# Reshaping a minibinder against a bacterial EF-hand domain-containing protein

A methionine stood out in this largely helical site: it lay in a loop and offered both its side chain and its backbone to the binder. It belonged to the target, a bacterial EF-hand domain-containing protein, which was paired with an 84-residue minibinder of three helices and a C-terminal tail. All structures and binding effects described here were predicted by computation, not measured in experiments.

Target sequence: MLNATTRTVFDVITDFLATEPSPQEIIDFYMPDDLQARLDELLDKNGEGEITFSEREELQEFLNADQMFSMLKTKMKLKLKRSADESE

Starting binder: SPPKKKAKYLTGELLKLNERKDKIVENAGKGPTEEEIEEELKEINEEWGKLVSQVLEFLKKYPPRPVSQLVREMDRKSNFYKNQ

The predicted pose of the binder on its target:
Amino acid sequence: MLNATTRTVFDVITDFLATEPSPQEIIDFYMPDDLQARLDELLDKNGEGEITFSEREELQEFLNADQMFSMLKTKMKLKLKRSADESE
Amino acid sequence: SPPKKKAKYLTGELLKLNERKDKIVENAGKGPTEEEIEEELKEINEEWGKLVSQVLEFLKKYPPRPVSQLVREMDRKSNFYKNQ
């Protein structure tokens, strides 16, 4: 709003990945509380029929990000399991 | 109602895909080859993309409330939310 460069969910994810997190850090990563609150707000607006076109596109970005990150976490879990098996 | 029934169906399909991903991790190293695992993940991702597309078409065609319910239920099972 005022100083609002509203960061997108993809901005947050790419900033996080740029820190070169370990597989476990990726598995433990969760959306920051302010983005969780924004998603809840968008869902409330959508349920009340008050969502704008731009906000609907923002909701789509959350859905797309969830799909991508869910698969990324699965691949990180597989990577850790393979490493554990090799250490035996 | 048709919109509520559709939302329940899509939720169920998303849950099945999450269960398939969990099974892949659980069973890795116990039978399936790495090639078989990779192929199953590709299939899951493709099916997930089709379900997302259906959610988006559902949003355009039906009252918004069923879509919000679907996304909230997905969020409870999502890797983005902590269990609270």

Binder helix 1 lay along the target from S70 to K81, helix 2 followed Q60 to M71, helix 3 covered the region around L43, and the tail reached the loop methionine, M31. Each mutant was compared with the template, meaning the best design up to that point.

## 1. L14Y/W48M

Binder L14, in helix 1, had no steady partner, while W48, in helix 2, rested against target Q67. Once L14Y/W48M was introduced, the predicted interaction strengthened, and this mutant became the template.

Y14 hydrogen-bonded to target D66, and M48 kept the contact with Q67. The tyrosine hydroxyl plausibly helped by reaching a carboxylate that leucine could not engage, but neither swap was tested alone.

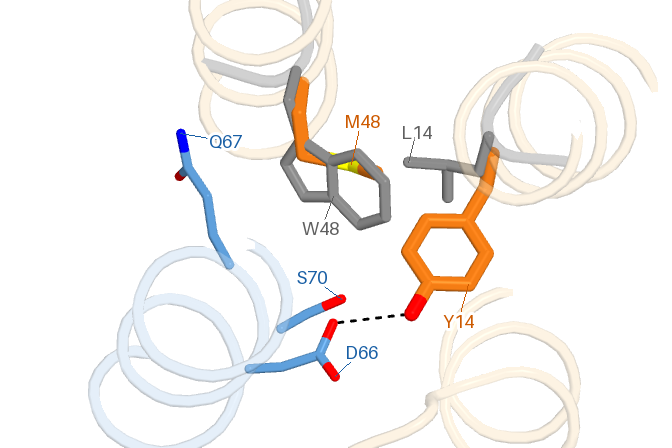
L14Y/W48M is shown with old side chains in gray, new ones in orange, and target D66, Q67 and S70 in blue. These views use one predicted model apiece and draw its polar contacts as dashes; the text counts only contacts that most of the models share.

## 2. F80L

In the binder's tail, F80 nestled among target I13, F29, M31, A65 and F69. Bearing F80L, the binder was predicted to bind far less strongly, so phenylalanine stayed.

Leucine kept most of these neighbours but missed I13, and binder D75 lost its contacts with target Q36 and L39. The smaller side chain may have underfilled the hydrophobic pocket as it was arranged in this template.

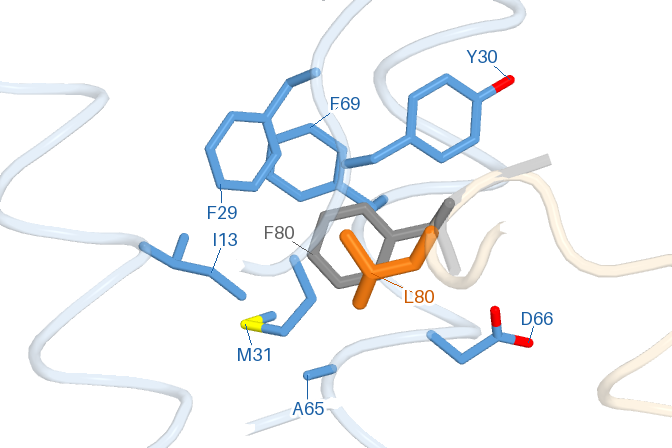
F80L is shown among target I13, F29, M31, A65 and F69.

## 3. K21L

Binder K21, in helix 1, hydrogen-bonded to target S70 and leaned against M71 and T74. Carrying K21L, the modelled complex appeared more stable than the template, and the swap was kept.

Leucine lay against S70 and T74, while binder N45 regained a hydrogen bond to target Q67. This uncharged patch probably suited a hydrocarbon side chain better than lysine, whose charge is costly to remove from water.

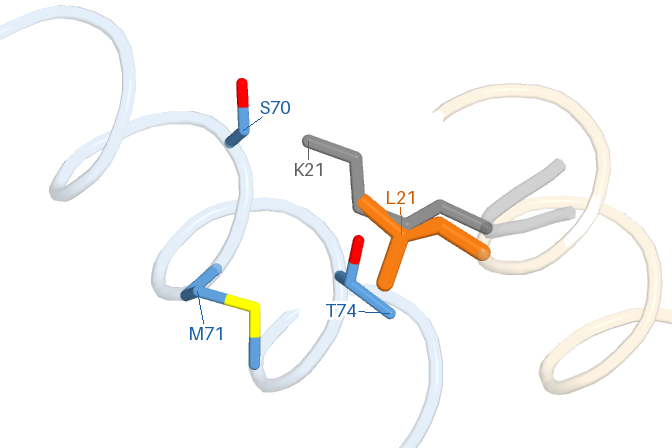
K21L is shown beside target S70, M71 and T74.

## 4. Y14L/R72K

Binder Y14 hydrogen-bonded to target D66, and R72, in helix 3, touched L43 and formed salt bridges with D40 and D44. Once Y14L/R72K was introduced, the computed interaction weakened, and the pair was dropped.

L14 had no lasting contact, and K72 retained only L43. Both swaps removed polar links to target aspartates, so either or both could have been responsible.

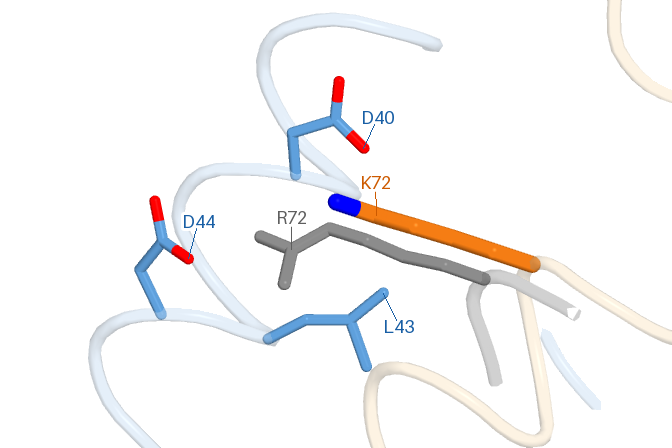
R72K is shown with target D40, L43 and D44.

## 5. V52I

Binder V52, in helix 2, sat against target L63. Bearing V52I, the binder had about the same predicted affinity, and the template kept valine.

Isoleucine held on to L63 and also reached Q67. Its extra carbon presumably buried too little surface to matter.

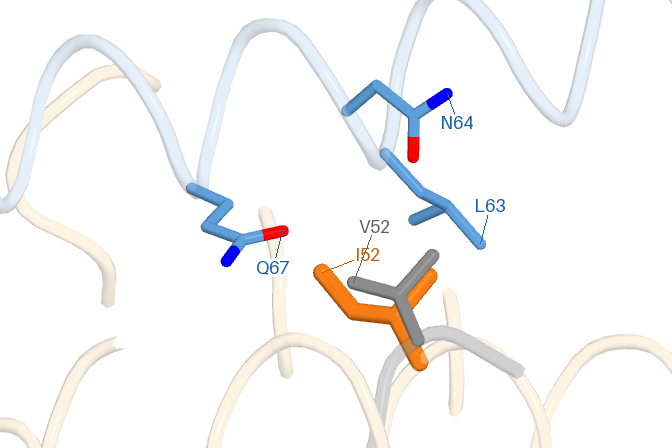
V52I is shown near target L63, N64 and Q67.

## 6. Y81H

In this template, Y81 of the binder's tail only grazed target Y30 and Q36. Carrying Y81H, the modelled complex appeared about as stable as before, so the swap was not adopted.

Histidine settled against Q36 and hydrogen-bonded to it. Such a bond may largely replace one made with water, leaving little net gain.

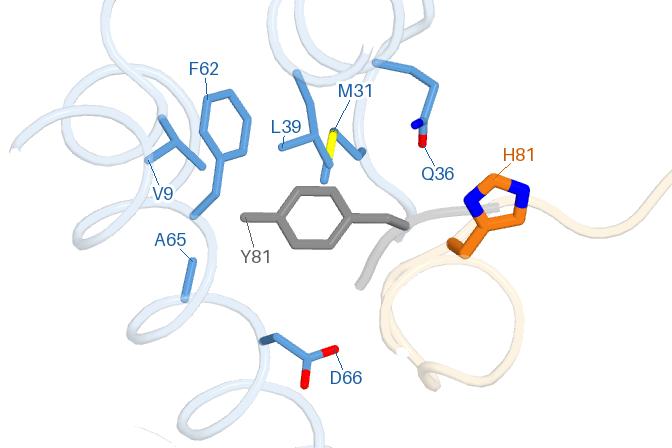
Y81H is shown with target residues including M31, Q36 and L39.

## 7. F80L

Binder F80, now in a template containing L21, touched target F29, M31, A65, D66 and F69 and shared a backbone hydrogen bond with M31. Once F80L was introduced here, the predicted interaction persisted essentially unaltered, and F80 was retained.

Leucine reproduced all those contacts. Unlike in the template for mutant 2, phenylalanine had not been reaching target I13, which may explain why the same swap cost so much there and so little here.

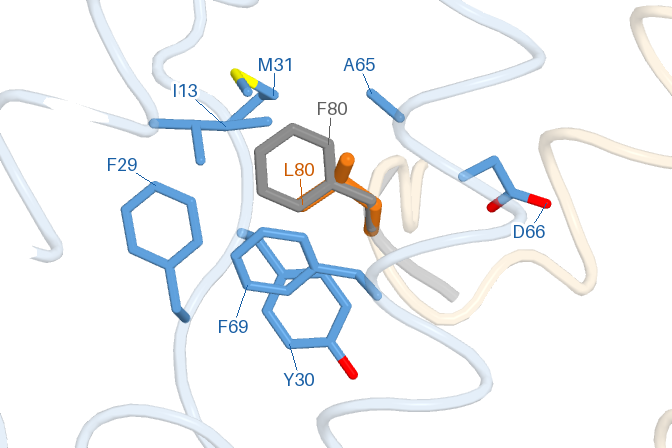
F80L is shown surrounded by target I13, F29, M31, A65, D66 and F69.

## 8. D75L

Binder D75, in helix 3, lay close to another negative charge, target D66. Bearing D75L, the binder was predicted to bind far more strongly, and it became the new template.

Leucine fitted against target L39 and D66. Elsewhere, binder Y14 gained a hydrogen bond to the backbone of target Q67, and binder N18 gained one to target S70. The swap probably relieved charge repulsion and added hydrophobic contact at once, letting the neighbouring interface settle.

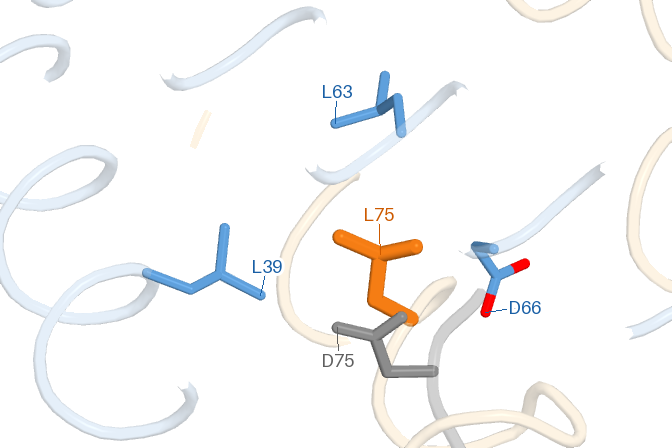
D75L is shown with target L39, L63 and D66.

## 9. V55G/R72S

Binder V55, in helix 2, touched target L63, while R72 lay against L43 and paired with D40 and D44. Carrying V55G/R72S, the modelled complex appeared far less stable than the template, and neither swap was kept.

Glycine made no steady contact, serine merely brushed L43, and the salt bridge from binder R65 to target E48 also vanished. Lost packing, lost charge pairing and glycine's tendency to loosen helices could all have contributed.

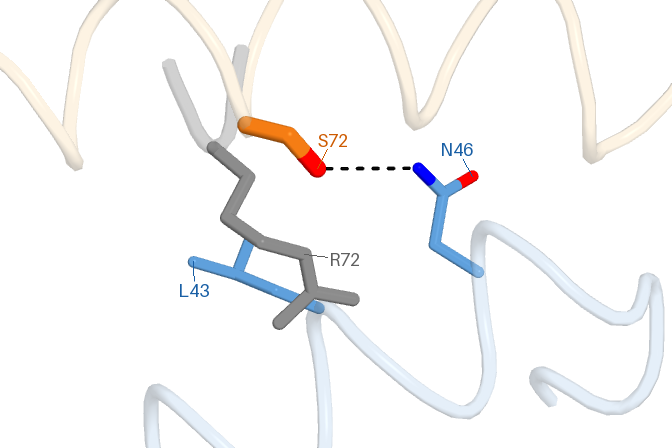
R72S is shown near target L43 and N46, with the old binder superimposed on the new pose.

## 10. G49L

Binder G49, in helix 2, made only glancing contact with target Q67. Once G49L was introduced, the predicted interaction weakened, so glycine remained.

Leucine pressed against Q67, but a backbone hydrogen bond between binder N45 and Q67 disappeared, as did the contact of binder L59 with target N46. The added bulk may have nudged helix 2 out of its seat.

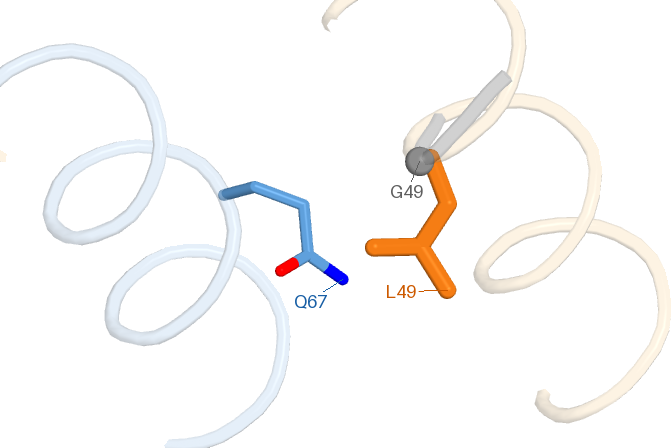
G49L is shown next to target Q67.

## 11. E26V

Binder E26, near the end of helix 1, was linked to target K81 through a backbone hydrogen bond. Bearing E26V, the binder was expected to bind less strongly, and the swap was discarded.

Valine preserved that bond, so the contacts did not explain the decline. Weaker long-range attraction to this lysine-rich stretch of the target was one possibility, and valine's poorer fit in helices another.

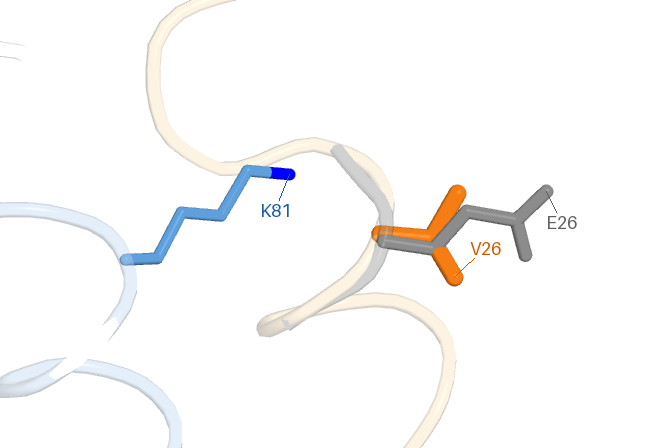
E26V is shown alongside target K81.

## 12. L21V

Binder L21 spanned target S70, M71 and T74. Carrying L21V, the computed complex appeared far less stable than the template, which kept its leucine.

Valine reached only T74, and the hydrogen bonds from binder Y14 and N18 to target Q67 and S70, respectively, were lost. Taken with K21L, this suggested that the position needed sufficient length as well as nonpolar character.

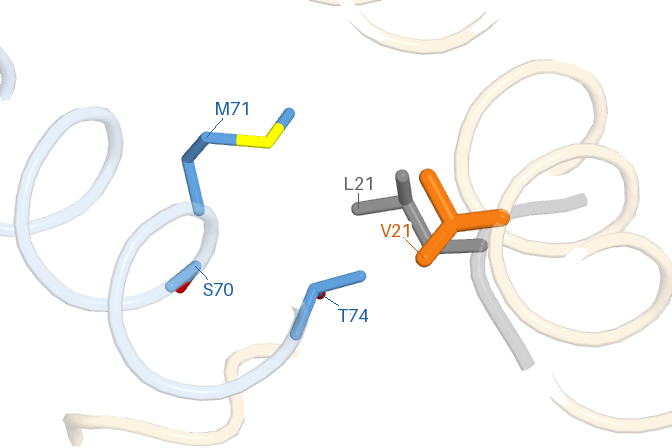
L21V is shown with target S70, M71 and T74.

## 13. L59M/Y81Q

Binder L59, in helix 2, touched target N46 and L59 and had backbone hydrogen bonds with N46 and R56, while binder Y81 rested on target Q36 and L39. Once L59M/Y81Q was introduced, the predicted interaction stayed about the same, and the template stood.

Methionine kept the packing without the hydrogen bonds, and glutamine only skimmed target Y30, M31, Q36 and L39. As with Y81H, the tyrosine seemed dispensable.

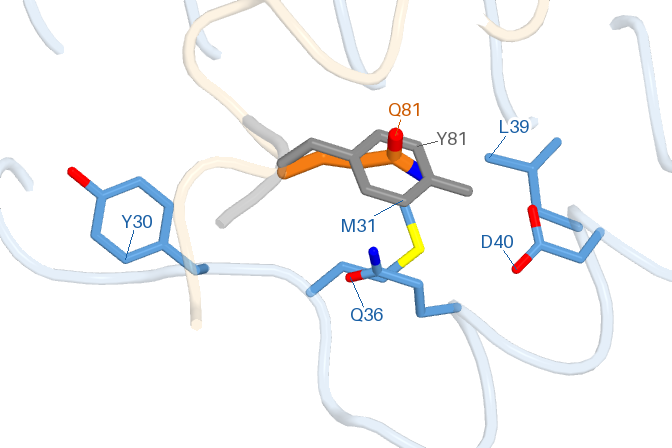
Y81Q is shown among target Y30, M31, Q36, L39 and D40.

## 14. V52I

Binder V52 still touched target L63 in the template that now included L75. Bearing V52I, the binder again showed little change in predicted affinity, and valine stayed.

Isoleucine added target Q67, while L63 gained contact with binder L75 and lost it with V55. Packing seemed to be redistributed without being improved.

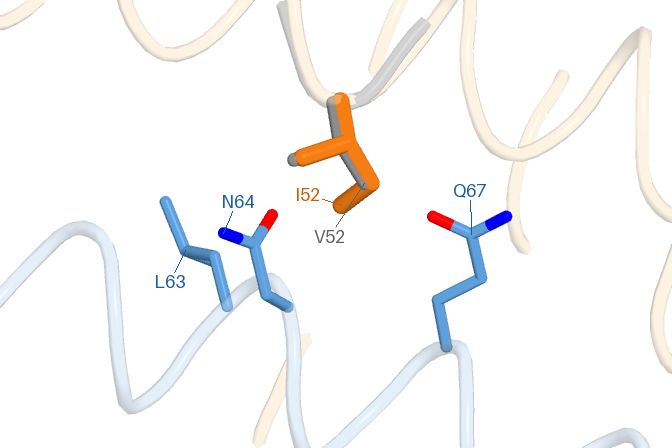
V52I is shown beside target L63, N64 and Q67.

## 15. P64T

Binder P64, in the loop between helices 2 and 3, lay against target G47. Carrying P64T, the modelled complex appeared more stable than the template and replaced it.

Threonine itself scarcely met target N46 and G47, but neighbouring binder R65 gained a main-chain hydrogen bond with the backbone of G47. Binder S68 lost its bond to the backbone of target L43. Removing the proline ring probably freed the loop to align better with the target.

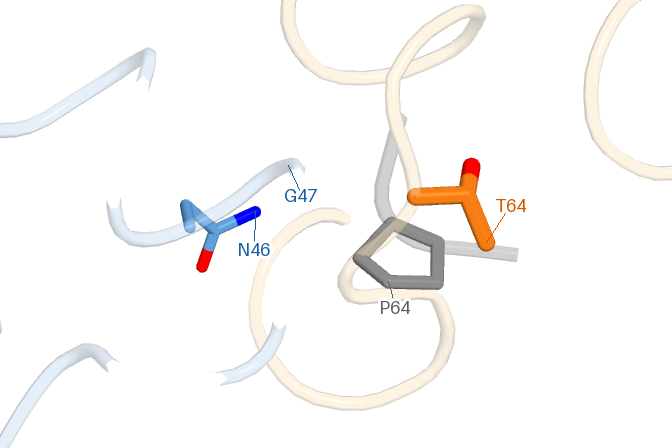
P64T is shown near target N46 and G47.

## 16. R65K/R72K

In binder helix 3, R65 engaged target G47 and formed a salt bridge with E48, while R72 touched L43 and paired with D40 and D44. Once R65K/R72K was introduced, the computed interaction was about unchanged, so both arginines stayed.

K65 reproduced the arginine's contacts, and K72 lay against D40 and L43 while keeping the D44 salt bridge. Lysine had not kept that bridge in mutant 4, which, along with the loss of Y14 there, might account for the difference.

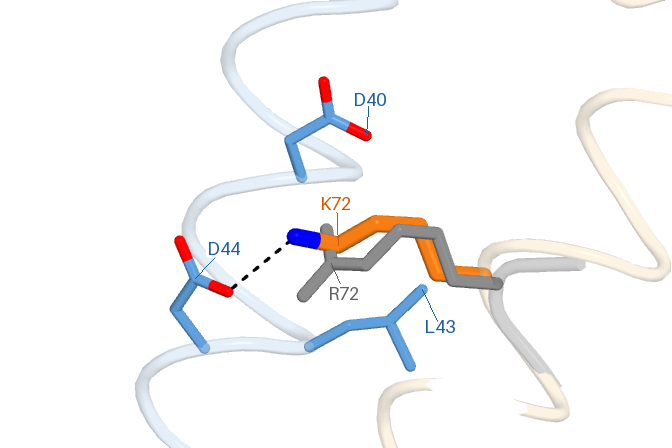
R72K is shown alongside target D40, L43 and D44.

## 17. R76E

Binder R76, in helix 3, formed a salt bridge with target D40. Bearing R76E, the binder was predicted to bind with about the same strength, and the swap was not carried forward.

Glutamate put a negative charge near D40, so the contacts did not account for this tolerance. Perhaps water screened the charges here more than at position 75.

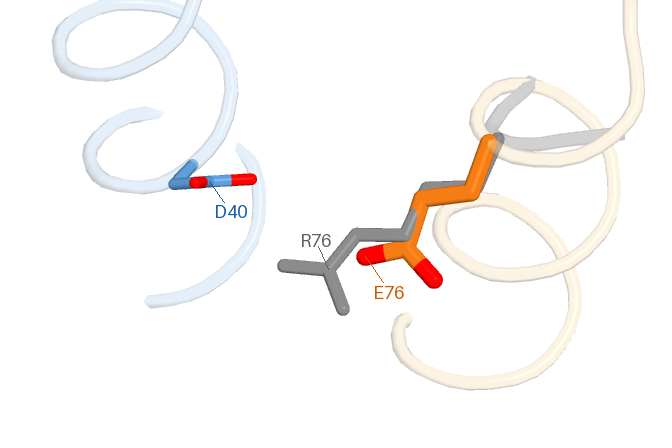
R76E is shown next to target D40.

## 18. N45W

Binder N45, in helix 2, hydrogen-bonded to target Q67 and touched M71. Carrying N45W, the modelled complex appeared about as stable as the template, which was left unchanged.

Tryptophan kept the backbone hydrogen bond and spread over target Q67, M68 and M71, but gave up the side-chain bond. The broader packing may simply have offset the polar loss.

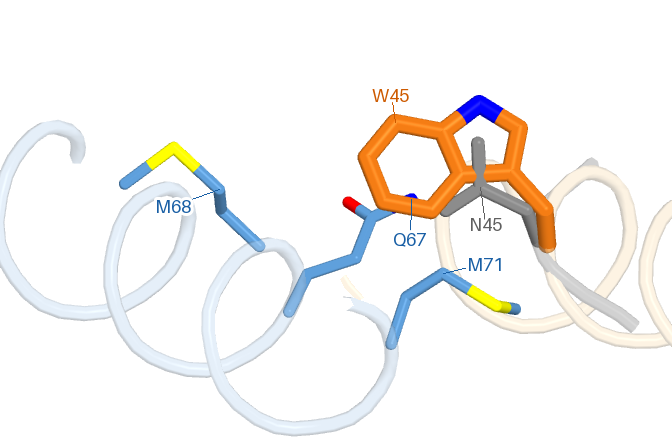
N45W is shown with target Q67, M68 and M71.

## What this target wants from a binder

The best design overall was mutant 15, which carried L14Y/K21L/W48M/P64T/D75L and was predicted, with a confidently modelled interface, to bind far better than the start.

Final binder: SPPKKKAKYLTGEYLKLNERLDKIVENAGKGPTEEEIEEELKEINEEMGKLVSQVLEFLKKYPTRPVSQLVREMLRKSNFYKNQ

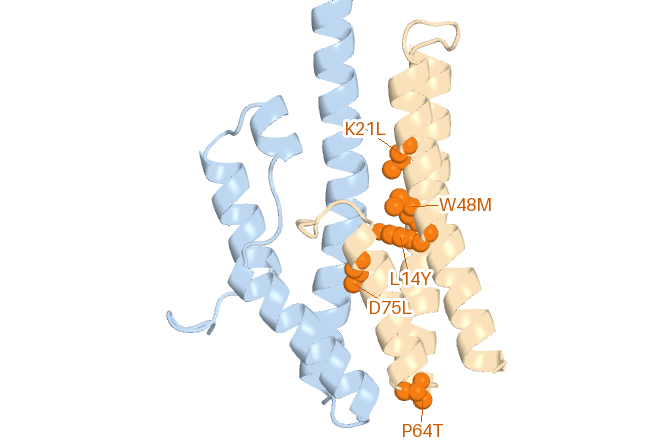
The whole final complex is shown with the target in pale blue, the binder in pale orange, and side chains that differ from the start as orange spheres.

The predictions most clearly favoured leucine at binder position 75, against target L39, L63 and D66, and at position 21, across target S70, M71 and T74. Phenylalanine was the safer choice at binder position 80, in the pocket beside target M31, since leucine matched it in only one template. Threonine was preferred to proline at position 64, apparently for the sake of the loop backbone.

Binder Y14 facing target D66, V55 against target L63, and a positive side chain at position 72 near target D40 and D44 also looked worth keeping, though that evidence came only from paired swaps. Binder positions 45, 52, 59, 65, 76 and 81 tolerated the alternatives tried.

The predictions argued against an acid at binder position 75, lysine or a short side chain at 21, bulk at 49, valine at 26, and trimming 55 and 72 together. Overall, they favoured nonpolar side chains sized to the space available, with hydrogen-bond donors or positive charges meeting the target's aspartates.